Designing a minibinder for a DUF2283 protein

The target is the DUF2283 domain-containing protein from Corynebacterium falsenii.

Target sequence: MQVDKASDSAFIPVRRAPGNTSEIIGVPPNPKIAGQVNLHVDDQGHVTGVELLSARTILPESAWNQADSARRQ

Starting binder: MTAEEYKEFYSSQQQKWVDKYEGSKKDPEAVKRIFRNAYLQVSNVYKAVLAEVEGMSPEEVAIYQPLLDELKENMEEYKRAQ

Folding the sequences together gives this model.
């Protein structure tokens, strides 16, 4: 999982080598999720990754901290 | 969700990216990502509200119309700022 602290976003690639994004599809707002879940889709309609906006809020703190520590490596 | 619930959701998200902008405003690449994220959030709420009002009477739609107008204006602003 790749995190961007400045924009408070995270990206979870479906494969280790992420594919090209052709379209981004947002999951409809849900009051149980204080952020946004975006599906990245390629030109064949395959989901290539999941993006989280307000990621620190909607991820468990341990998952955010682990990903934040790993990105410094 | 009601119009009020959509407004509360949107306002709380807007405050978060405003805070991130203030913390990163000297970094042009971070600012671009923040405005891109804001656009995606606002457009997602806008699409959801449009779906919510589908099939409603004009009187019921009028309750949502101020929110729709605000979301559309902000979408256009954030798209330009990217």
């Amino acid at each position: 999982m790749q995190v961007d602290k400045a924009s408070d976003s995270a990206f979870i690639p479906v494969r280790r080598a992420p594919g090209n994004t052709s379209e981004i599809i947002g999951v409809p707002p849900n009051p149980k999720i204080a952020g946004q879940v975006n599906l990245h889709v390629d030109d064949q309609g395959h989901v290539t990754g999941v993006e989280l906006l307000s990621a620190r809020t909607i991820l468990p703190e341990s998952a955010w901290n682990q990903a934040d520590s790993a990105r410094r490596q | 969700m009601t119009a009020e619930e959509y407004k509360e959701f949107y306002s709380s998200q807007q405050q978060k990216w405003v805070d991130k902008y203030e913390g990163s405003k000297k970094d042009p690449e971070a600012v671009k990502r923040i405005f891109r994220n804001a656009y995606l959030q606002v457009s997602n709420v806008y699409k959801a509200v449009l779906a919510e009002v589908e099939g409603m009477s004009p009187e019921e739609v009028a309750i949502y119309q101020p929110l729709l107008d605000e979301l559309k204006e902000n979408m256009e602003e954030y798209k330009r700022a990217q």

All structures here are modelled, and all effects on binding are predicted from them rather than measured.

Q: Assume F9M, K16Y, I34M and N44E are introduced into the starting binder. Is binding predicted to drop?

A: Yes, it is predicted to drop. On the binder's second helix, Glu44 loses the hydrogen bonds Asn44 makes to target Gln36 and the Val27 backbone. On its first helix, Tyr16 bonds to target Asp8 instead of Ala34 and Thr57, and binder Gln13 also loses its bonds. These losses may outweigh Met9's added contact with target Pro31, but no single swap can be blamed.

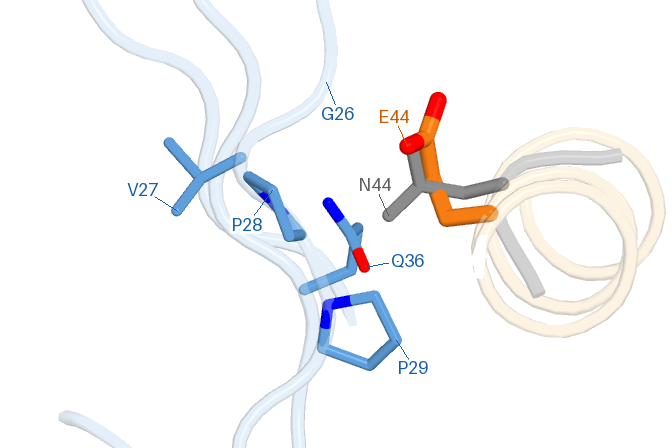
N44E near target Val27 and Gln36, with the old side chain gray, the new one orange and target residues blue. These views use one predicted model apiece and draw its polar contacts as dashes; a bond that most other predictions lack is treated as absent in the text.

Q: Is the starting binder improved by F9W and Q41T?

A: It appears so; predicted binding rises, and this design becomes the current lead. Trp9 keeps the contact with target Pro29, adds Gly35, and hydrogen-bonds to that loop's backbone at Asn30 and Ile33. Its larger ring and NH group plausibly help, though Thr41, which like Gln41 touches target Gln36, may share the credit.

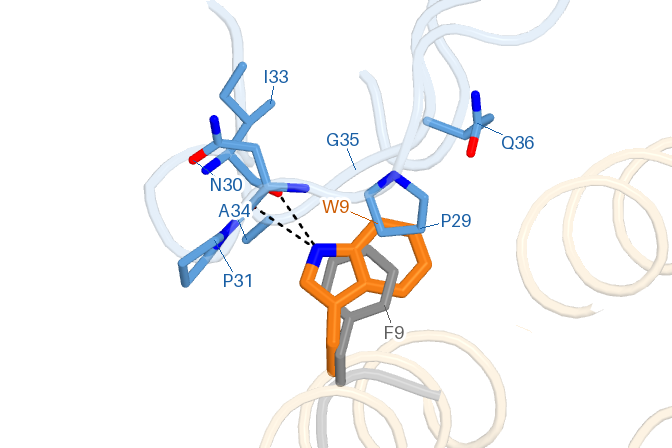
F9W beside target Pro29, Asn30, Ile33 and Gly35.

Q: Is binding gained or reduced with T41A?

A: Sharply reduced, the prediction says. On the second helix, Ala41 still touches target Gln36, although binder Asn44 stops packing against it. So small a change hardly explains the size of the loss.

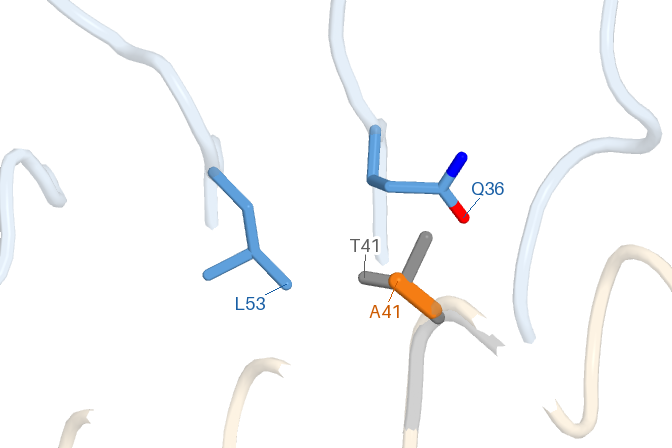
T41A near target Gln36 and Leu53.

Q: What's T41S likely to do to binding?

A: It is expected to diminish it greatly. Ser41 keeps a hydroxyl but only grazes target Gln36 and Leu53. Since alanine also fares badly, threonine's branched shape may be what matters.

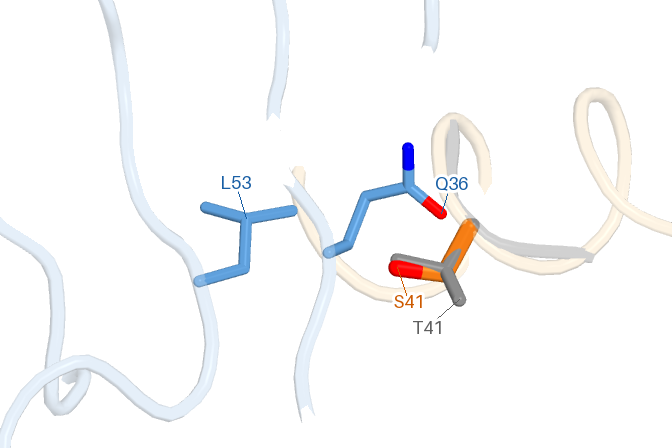
T41S near target Gln36 and Leu53.

Q: Assume R36N is introduced. Is binding predicted to drop?

A: Yes, a drop is predicted. Arg36, on the binder's second helix, forms a salt bridge with target Glu51. The shorter, neutral asparagine makes no lasting contact, which probably explains the loss.

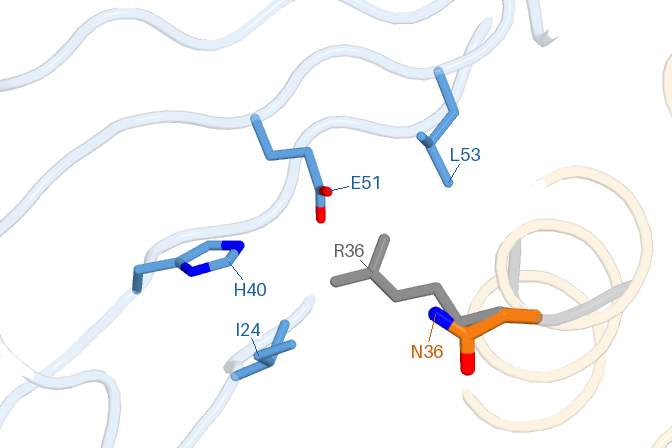
R36N near target His40 and Glu51.

Q: Is the current lead improved by W9T, Q13V, S24I and R33N?

A: It appears not; predicted binding is far worse. The binder cannot be placed reliably, so its new contacts are unknown. The swaps remove Trp9's ring from the target loop, Gln13's bonds to target Ala34 and Ser54, and Arg33's charge opposite target Asp4, and their effects cannot be separated.

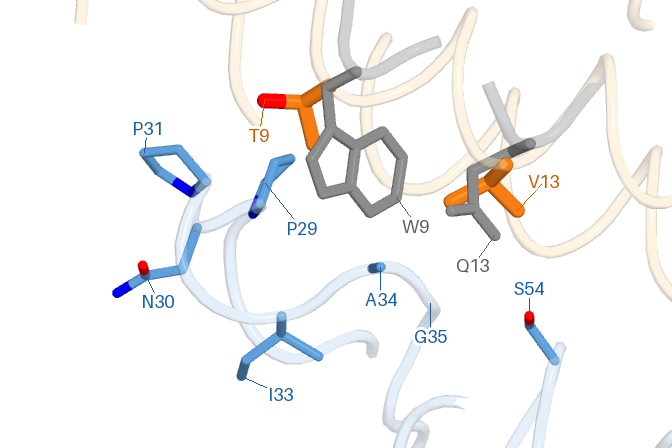
W9T and Q13V near target Pro29, Ala34 and Ser54.

Q: Is binding gained or reduced with K20H and R33A?

A: Neither; predicted binding is about the same, and the current lead stays. Ala33 gives up the salt bridge to target Asp4. Where Lys20 only rests against target Asp8, His20 hydrogen-bonds to it and to the target's Ala6 backbone. Gain and loss may cancel, or both may be minor.

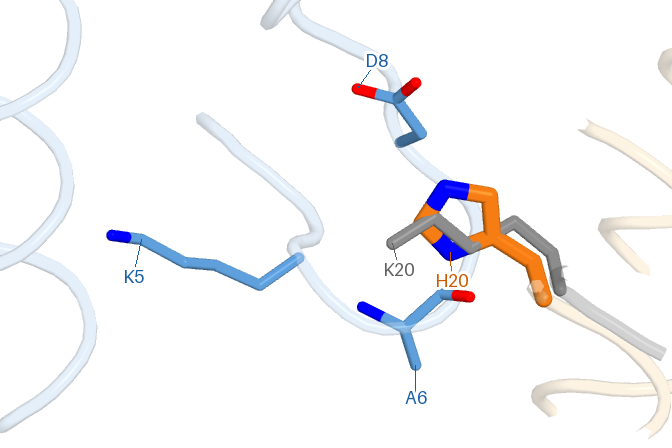
K20H near target Ala6 and Asp8.

Q: What's K20Q likely to do to binding?

A: Likely enhance it, by prediction, so this design becomes the current lead. Position 20, on the first helix, shifts its contact from target Asp8 to Ser7. A neutral amide may suit this spot better, but no new hydrogen bond appears to explain the gain.

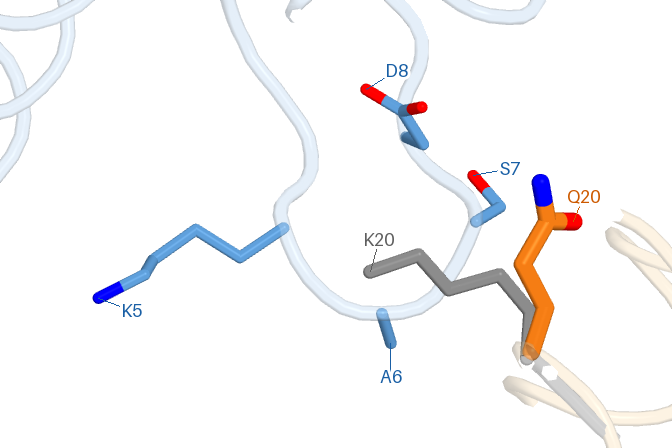
K20Q near target Ser7 and Asp8.

Q: Assume M1R, S24E, R33K and N44G are introduced. Is binding predicted to drop?

A: Yes, it is predicted to drop steeply. At the binder's tip, Arg1 bonds to the backbone of target Pro29. Glu24 meets target Ala6, and Lys33 preserves the bridge to target Asp4. The likeliest culprit is Gly44, which loses the bonds to target Val27 and Gln36 and may loosen its helix, though it is not tested alone.

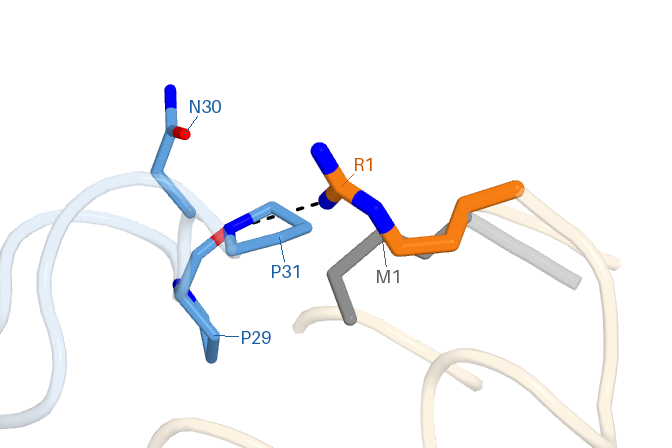
M1R near target Pro29, Asn30 and Pro31.

Q: Is the current lead improved by Q13Y and R36Y?

A: It appears not; modelled binding worsens greatly, and no dependable bound arrangement emerges. Bulky rings replace the side chains that bond to target Ala34, Ser54 and Glu51. Crowding or the missing salt bridge could be responsible.

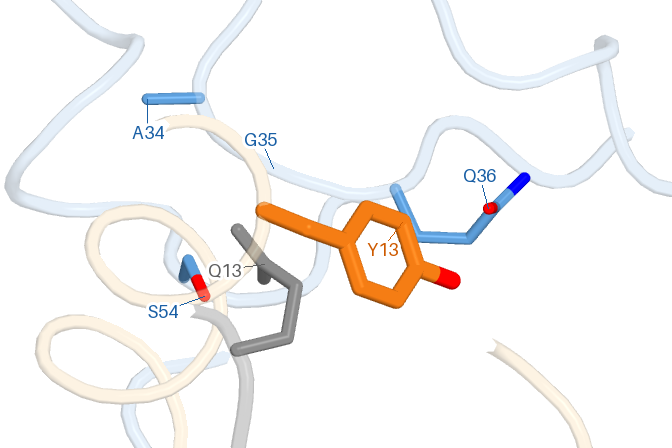
Q13Y laid onto the earlier design's pose, near target Ala34 and Ser54.

Q: Is binding gained or reduced with K16Y alone?

A: Reduced, in the prediction. Binder Lys16 bonds to the backbone of target Ala34 and lies against Ser54, whereas Tyr16 only leans on target Thr57. A flexible chain ending in an amine probably reaches that backbone more easily than a stiff ring.

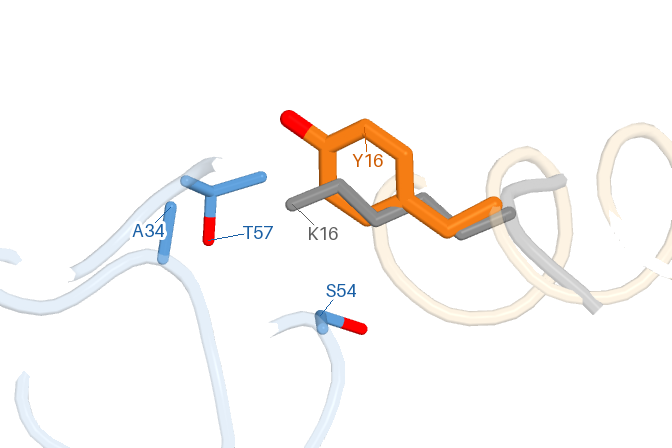
K16Y near target Ala34, Ser54 and Thr57.

Q: What are Q13M, S24N, V42A and A48S likely to do to binding?

A: They are predicted to enhance it, and all four join the current lead. Met13 trades glutamine's hydrogen bonds for packing against target Ala34 and Gly35, while binder Lys16 picks up a bond to target Ser54. Asn24 bonds to the backbone of target Ala6, a residue serine only brushes. Ala42 has no stable target contact and Ser48 stays against target Pro29, so the first two swaps seem the likelier contributors.

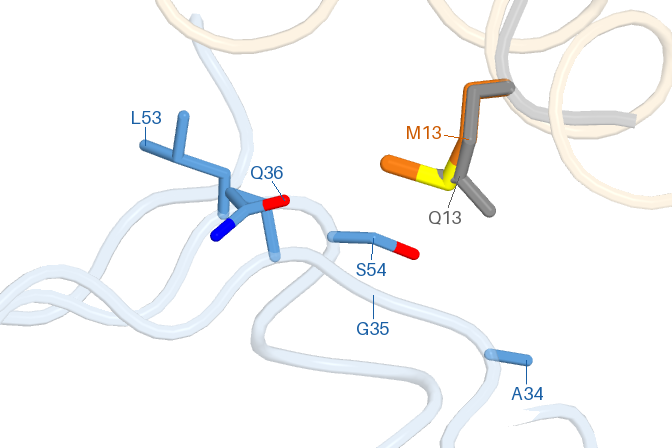
Q13M near target Ala34, Gly35 and Ser54.

Q: Assume N44D is introduced. Is binding predicted to drop?

A: Yes, it is predicted to fall. Asp44 retains the packing and the bond to target Gln36 but loses the bond to the target's Val27 backbone. Aspartate lacks asparagine's NH2, which suggests that this backbone needs a hydrogen-bond donor.

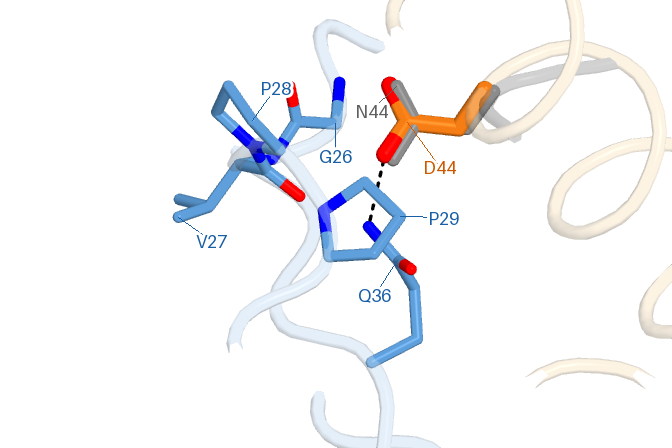
N44D near target Gly26, Val27 and Gln36.

Q: Is the current lead improved by R36L?

A: It appears not; predicted binding worsens. Leu36 loses the bridge to target Glu51 and finds no stable partner. Polar and hydrophobic replacements both fall short, pointing to arginine's charge and reach.

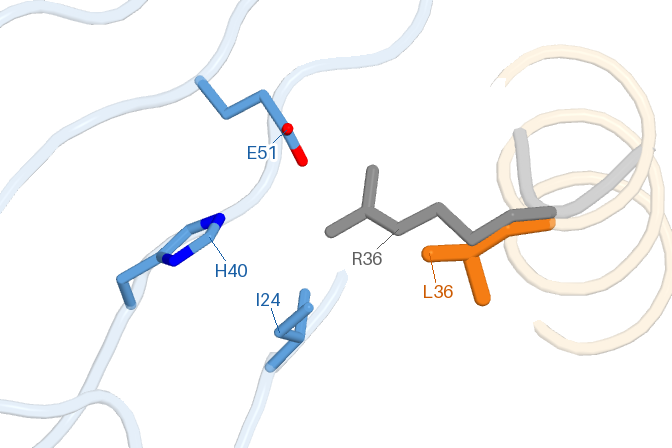
R36L near target Ile24, His40 and Glu51.

Q: Is binding gained or reduced with A3P, N37R, N44Q and S48E?

A: Predicted binding is greatly reduced. Arg37 adds bonds to target Ser7 and Ser9, and Glu48 adds contact with target Pro28. However, Gln44 bonds to the target's Gly26 backbone instead of Val27 and Gln36, and binder Lys16 loses its bond to target Ser54. Binder Pro3 has no regular contact. The added contacts apparently cannot make up for what is disturbed.

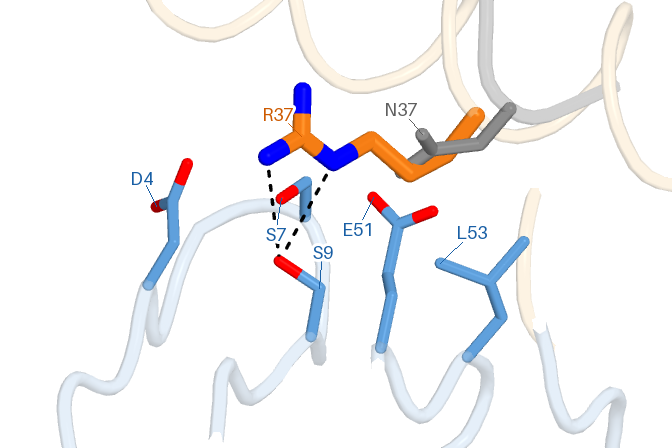
N37R near target Ser7, Ser9 and Leu53.

Q: What's V45L likely to do to binding?

A: Likely nothing; the prediction is about level, and the swap is not kept. On the second helix, the longer Leu45 sits more fully against target Pro29, but binder Tyr6 loses that contact and Trp9 loses part of its hold on the loop. These side chains may compete for the same space.

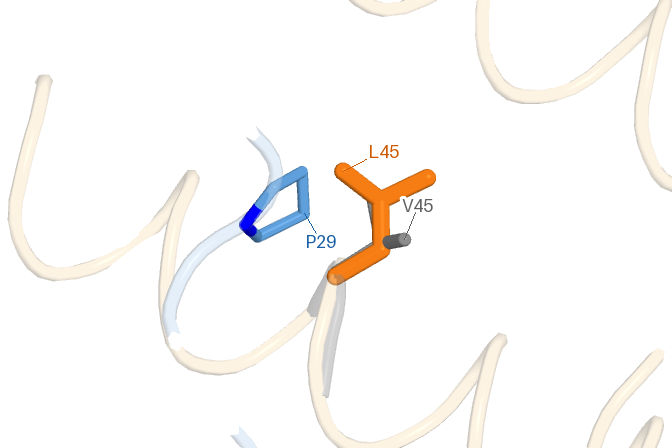
V45L beside target Pro29.

Q: Assume N44S is introduced. Is binding predicted to drop?

A: No, it is predicted to stay about level, and the current lead keeps Asn44. Ser44 packs less but preserves the bonds to target Gln36 and the Val27 backbone. Every other replacement here loses the Val27 bond and belongs to a poorer design, suggesting that this bond matters more than bulk.

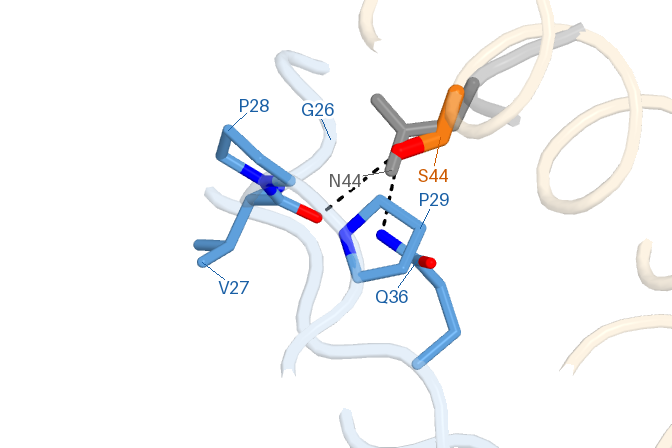
N44S near target Val27 and Gln36.

The best design overall carries F9W, Q13M, K20Q, S24N, Q41T, V42A and A48S. It is predicted to bind far better than the starting binder, with a confidently modelled interface.

Final binder: MTAEEYKEWYSSMQQKWVDQYEGNKKDPEAVKRIFRNAYLTASNVYKSVLAEVEGMSPEEVAIYQPLLDELKENMEEYKRAQ

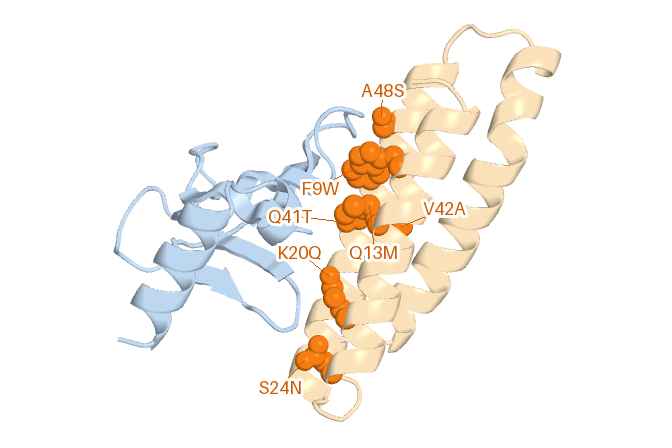
The final complex, with the target pale blue, the binder pale orange and side chains that differ from the start as orange spheres.

The predictions favor a binder that grips the target's stretch from Gly26 to Gln36 through packing and backbone hydrogen bonds. On the binder's first helix, that means tryptophan at 9 and lysine at 16, with methionine at 13 favored as part of a group. Further along, glutamine at 20 and, from that same group, asparagine at 24 meet target Ser7 and Ala6.

On the second helix, the predictions favor arginine at 36 opposite target Glu51, threonine at 41, and a compact donor, asparagine or serine, at 44. Binder Arg33 appears dispensable, at least alongside His20. The swaps to avoid are those that shrink Thr41, neutralize Arg36, put tyrosine at 16 or place an acid at 44.